The target was the FAD assembly factor SdhE from Gammaproteobacteria.

Target sequence: MLSESEFKRIRWACRRGMLELDLMMVPYVEDRFATLSEEDQHRFVRLLECEDTELFKWFLGKDSPEDPEHALIVNDIISYAKSK

Starting minibinder, 93 residues: QSVFARFGSPERFFALLEAVRGGPRGSPELRAEFIRRVRLVPREALPRLRDEMARLFLERLRVFAQGFSEATVADFARRTAADFVENVVKPLQ

This is the structural model for those sequences.
């Protein structure tokens, strides 16, 4: 479904400039994103609209997203990062 | 002598780096300052810049990534530094 150019846009958008966020999200996009259902891919794209400070707190584990759509993907990203 | 002296401090270097890596989200003023400063780094010093960046990245990431494999974090730090020098710094020179 996703074109090469759409995938490149998502890879570019997940590079936030903050090393901690890039550690969590860049490998996820490279390794796992393509294997997700279309619905989970859309959830990830919507997560990218969140601010860096929110993402940082969620990935650190100090806070959880209120939106269950964000929570599903955040938890998957954390789980993937720790499996490596 | 650290190549980071050209940027003032490690903290300033990270601020400039984040502005450049943030793409459209980054401050245009900080990006312009980064460009001016990186052009002062001699081309023969780029391997040392890369290696020092990788060490600095790893030190910063260890605080965040306590549950992660040391090898994974170190590899990420090294690859991120190398990619930055190859894809951002070298083209500006």
């Amino acid at each position: 479904m996703l074109s090469e150019s759409e995938f490149k846009r998502i890879r570019w958008a997940c590079r936030r400039g903050m090393l901690e966020l890039d550690l969590m999200m860049v490998p996820y996009v490279e390794d796992r994103f393509a294997t997700l259902s279309e619905e989970d891919q859309h959830r990830f794209v919507r997560l990218l609209e969140c601010e860096d400070t929110e993402l940082f707190k969620w990935f650190l584990g100090k806070d959880s997203p209120e939106d269950p759509e964000h929570a599903l993907i955040v938890n998957d990203i954390i789980s993937y990062a720790k499996s490596k | 002598q650290s190549v980071f002296a050209r940027f003032g401090s490690p903290e300033r270097f990270f601020a400039l780096l984040e502005a450049v890596r943030g793409g459209p989200r980054g401050s245009p003023e900080l990006r312009a300052e980064f460009i001016r400063r990186v052009r002062l780094v001699p081309r023969e010093a780029l391997p040392r810049l890369r290696d020092e960046m990788a060490r600095l990245f790893l030190e910063r990431l260890r605080v965040f990534a306590q549950g992660f494999s040391e090898a994974t974090v170190a590899d990420f730090a090294r690859r991120t530094a190398a990619d930055f020098v190859e894809n951002v710094v070298k083209p500006l020179q």

All structures and binding outcomes described here were predicted by computation and have no experimental support.

The first mutant carried L61F, and its predicted binding outlook was negative. In the starting design, L61 on binder helix 3 lay against target L19, E20 and L23. With phenylalanine there, no reliable binding pose emerged, suggesting that the site suited a branched aliphatic side chain better than a larger, rigid ring.

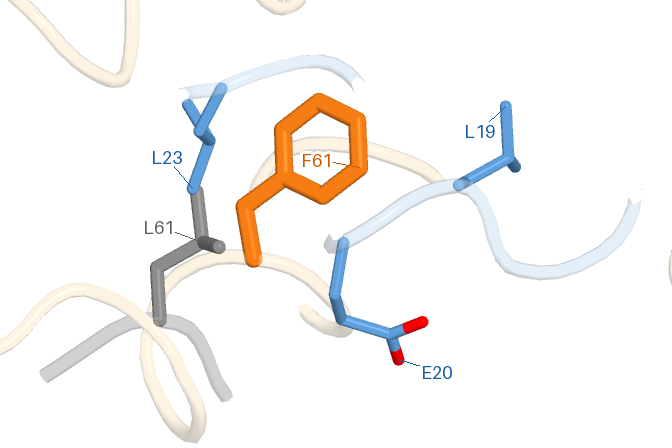
L61F is shown with the old side chain in gray, the new one in orange, and target L19, E20 and L23 in blue. The close-ups each come from a single predicted structure, whose polar contacts are dashed; the description keeps to bonds found in a majority of the models.

Predicted affinity following F57L turned out lower. Binder F57, also on helix 3, had rested on target L19, but the mutant could not be placed with confidence, leaving no new contacts to explain the decline.

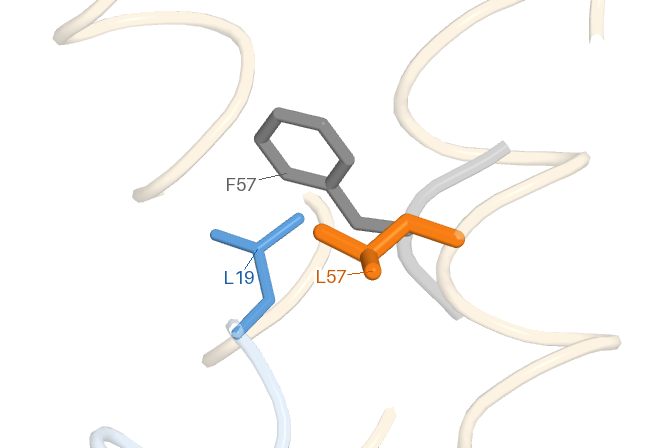
F57L is shown beside target L19.

The computed verdict on E18Q was detrimental. E18 on binder helix 1 had touched target G17 and M18. Glutamine preserved its approximate shape, yet the pose became uncertain, which hinted that the carboxylate itself mattered.

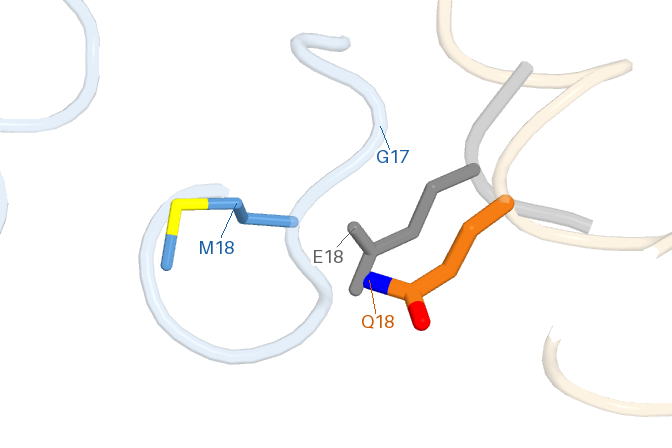
E18Q is shown with target G17 and M18.

With R21L, the binder was expected to bind less tightly. R21 on helix 1 had lain against target G17 and formed a salt bridge with D22, despite the nearby positive charge of target R15. Leucine gave no dependable pose, perhaps because it lacked arginine's reach and polar tip.

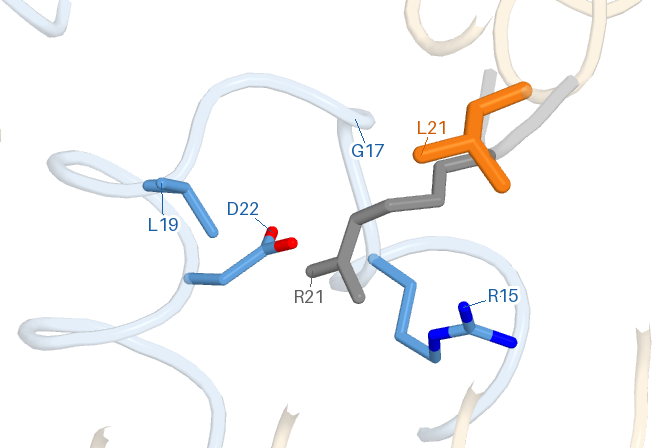
R21L is overlaid on the earlier pose, with target R15, G17, L19 and D22.

For F64L, the modelled outlook was strongly negative. F64 on binder helix 3 had nestled among target E20, L23, M24, F56, F59 and L60. The mutant had no convincing docked arrangement, probably because leucine could not fill this largely hydrophobic pocket. The starting design remained the current lead.

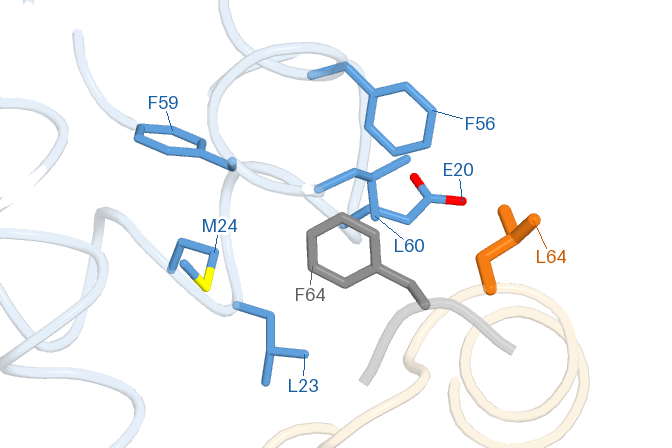
F64L is shown among target E20, L23, M24, F56, F59 and L60.

Computed affinity after F14L came out higher. F14 on binder helix 1 had pressed against target L19, whereas leucine only grazed it. Meanwhile, binder E18 gained a hydrogen bond to the backbone of target L19, and binder T72 met target K84. The smaller side chain may have let its neighbours settle more favorably. This mutant became the current lead.

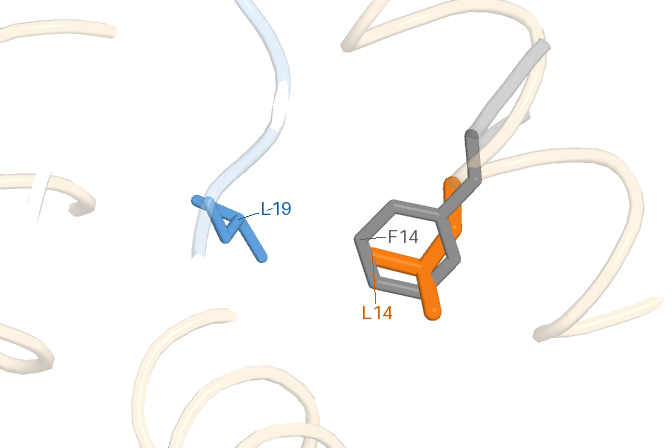
F14L is shown beside target L19.

F64I was judged detrimental in the prediction. Of the pocket residues that the ring had touched, isoleucine reached only target E20. Binder P24 also lost target W12, and binder T72 lost target K84. Together with F64L, this suggested that the pocket needed the size and flat shape of a ring as well as hydrophobicity.

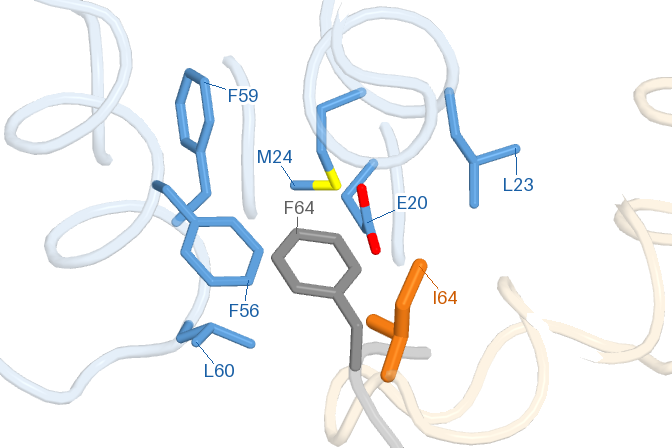
F64I is shown among target E20, L23, M24, F56, F59 and L60.

With F57L, now made alongside L14, the binder was expected to bind about as tightly as the current lead. Leucine kept the contact with target L19, and binder L17, E18 and R60 also closed against that residue, while binder P24 left target W12. The cost of this substitution evidently depended on its surroundings. It was not carried forward.

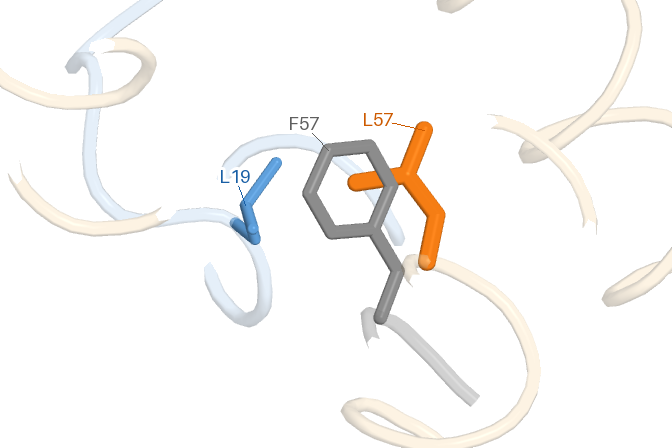
F57L in the L14 background is shown beside target L19.

The predicted outlook for R21I was sharply negative. Arginine's contacts with target G17 and D22 gave way to a complex with no trustworthy pose. As with leucine, a short hydrocarbon side chain seemed poorly matched to this polar stretch of the target.

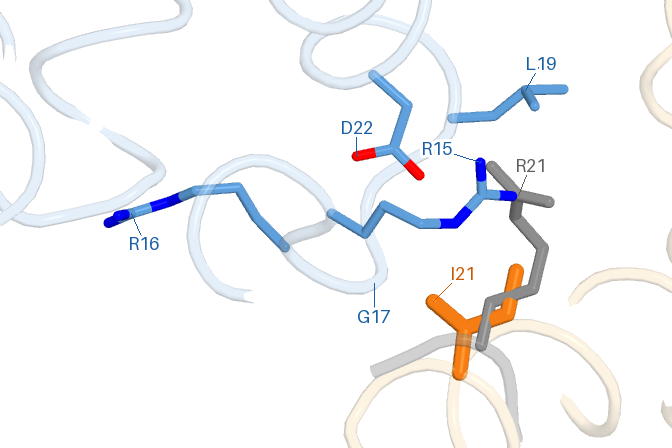
R21I is shown with target R15, R16, G17, L19 and D22.

Modelled affinity following F68D turned out lower. F68, in the loop after binder helix 3, had covered target L23, M24, A81 and K82. The mutant adopted a different pose, in which aspartate touched target K57 and L60 and formed a salt bridge with K57. That ion pair apparently did not repay the loss of a mostly nonpolar contact surface.

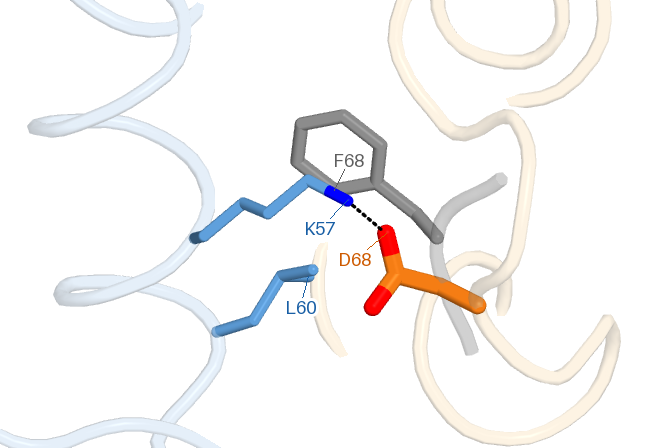
F68D is shown with target K57 and L60, the old binder overlaid on the new pose.

The computed verdict on L17Y was highly beneficial. L17 on binder helix 1 had made no consistent target contact, but the longer tyrosine reached target L19. Binder R60 also gained contact with L19, and binder R21 with target R15. Lost were the hydrogen bond from binder E18, the salt bridge from binder R21 to target D22, and the contact of binder P24 with target W12. Better burial of the hydrophobic L19 plausibly outweighed these losses. The current lead now carried F14L and L17Y.

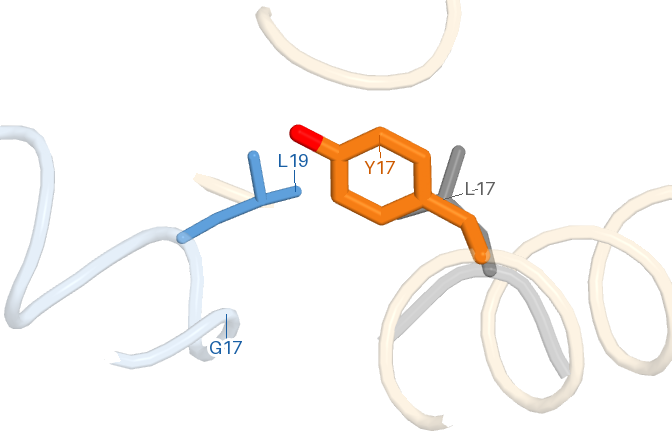
L17Y is shown with target G17 and L19.

With the reversion L14F, the binder was expected to bind far less tightly. Phenylalanine restored full contact with target L19, which leucine had only brushed, but binder Y17 lost its hold on that residue and binder R21 no longer leaned on target R15. The rings at positions 14 and 17 appeared to compete for the same leucine, so L14 was kept.

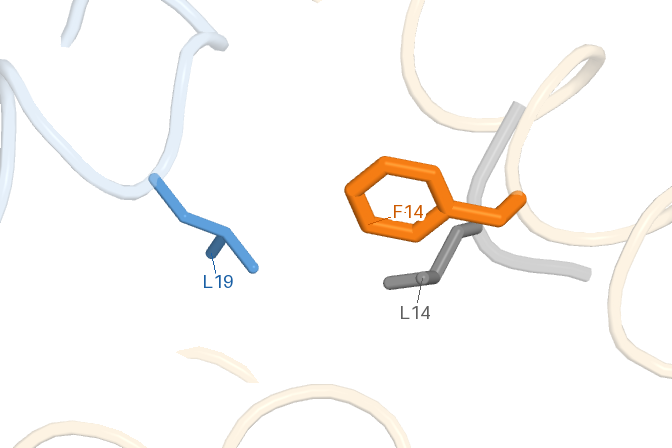
L14F is shown beside target L19.

For R21K, the predicted outlook was negative. Lysine still touched target G17 and still placed a positive charge near target R15, but it no longer packed against R15. Arginine's flat guanidinium group can stack on another arginine, so lysine may have kept the repulsion without the compensating contact.

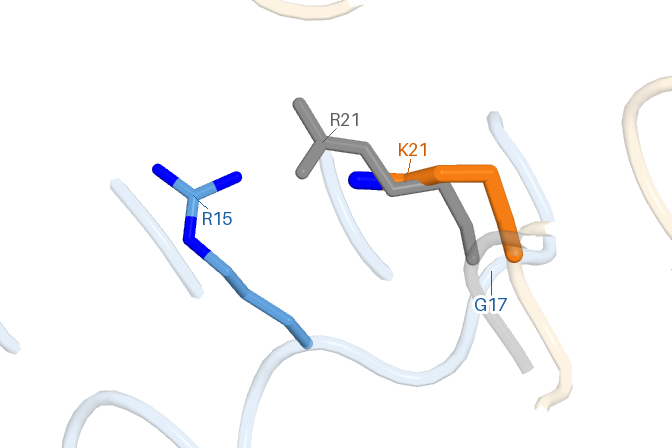
R21K is shown with target R15 and G17.

Predicted affinity after F68I came out higher. In the current lead, this loop phenylalanine had contacted target L23, M24 and A81. Isoleucine retained M24 and A81, and binder E18 regained its hydrogen bond to the backbone of target L19. Unlike aspartate, isoleucine kept the position nonpolar, and its smaller bulk may have eased the seating of the binder. F68I joined the current lead.

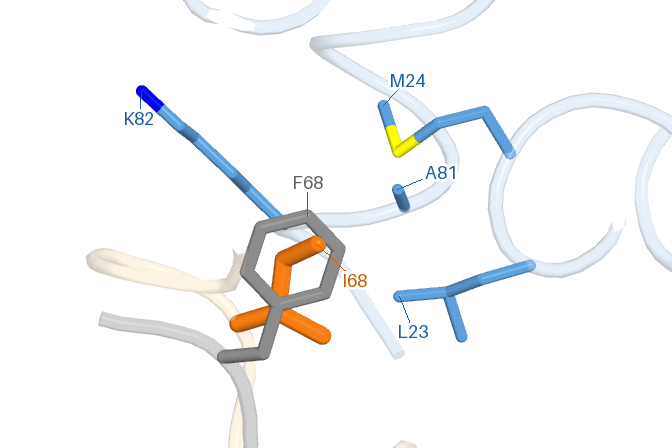
F68I is shown with target L23, M24, A81 and K82.

E18H was rated detrimental in the prediction. Histidine lay against target G17 and M18 as glutamate had, and it removed a negative charge close to target E20, but it made no hydrogen bond to the backbone of target L19. Since glutamine had also fared worse, the site seemed to prefer a carboxylate, a strong acceptor for backbone amides.

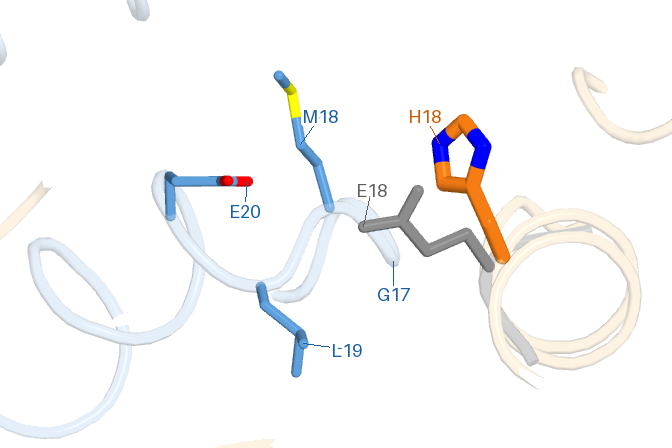
E18H is shown with target G17, M18, L19 and E20.

With G22R, the binder was expected to bind about as tightly as before. G22 on helix 1 had scarcely reached target R16 and G17. Arginine rested on G17 and formed a salt bridge with target D52, but binder E18 lost its packing against target G17 and M18. Gain and loss may have cancelled, and glycine was retained.

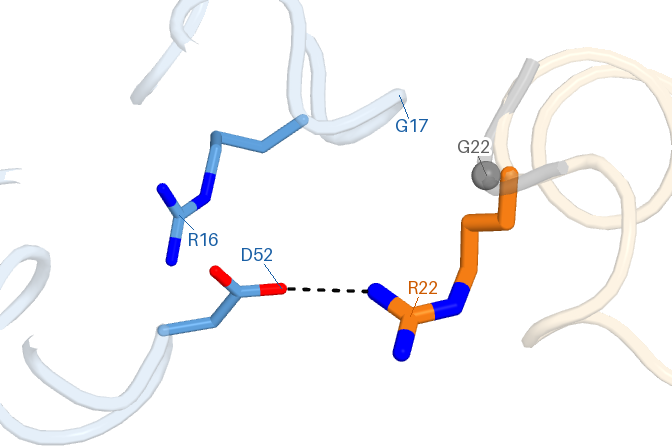
G22R is shown with target R16, G17 and D52.

The modelled outlook for F57W was negative. Tryptophan on binder helix 3 contacted target L19 just as phenylalanine had, and binder L14 now packed against L19 too. These contacts did not account for the decline.

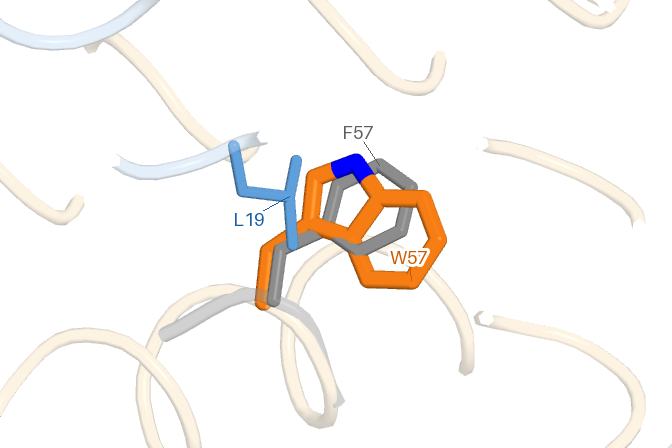
F57W is shown beside target L19.

The best design overall combined F14L, L17Y and F68I. Its interface was modelled with confidence, and its predicted binding was far better than that of the start.

Final sequence: QSVFARFGSPERFLALYEAVRGGPRGSPELRAEFIRRVRLVPREALPRLRDEMARLFLERLRVFAQGISEATVADFARRTAADFVENVVKPLQ

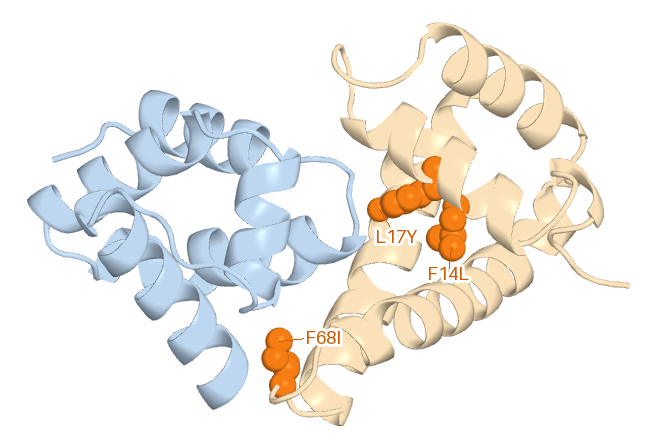
The final complex is shown with the target in pale blue, the binder in pale orange, and binder L14, Y17 and I68 as orange spheres.

Taken together, the predictions favored a binder that buried two hydrophobic features of SdhE. The first was target L19, surrounded by binder Y17, F57, R60 and L61. Tyrosine at 17 did best with leucine at 14, leucine was preferred to phenylalanine at 61, and phenylalanine was the safest choice at 57, where leucine was tolerated in only one of two backgrounds. The second was the pocket lined by target L23, M24, F56, F59 and L60, which favored the aromatic ring of binder F64. Beside it, a compact, nonpolar isoleucine at binder position 68 suited target M24 and A81.

Along the target stretch from R15 to L19, the predictions favored glutamate at binder position 18 and arginine at 21 over every replacement tried. Binder R25, S69, T72 and F76 also made contacts but, like R60, were never varied. The changes to avoid were larger rings at 14, 57 or 61, smaller aliphatic side chains at 64, a negative charge at 68, and even conservative substitutions at 18 and 21. Neither mutant that introduced a new salt bridge improved predicted binding.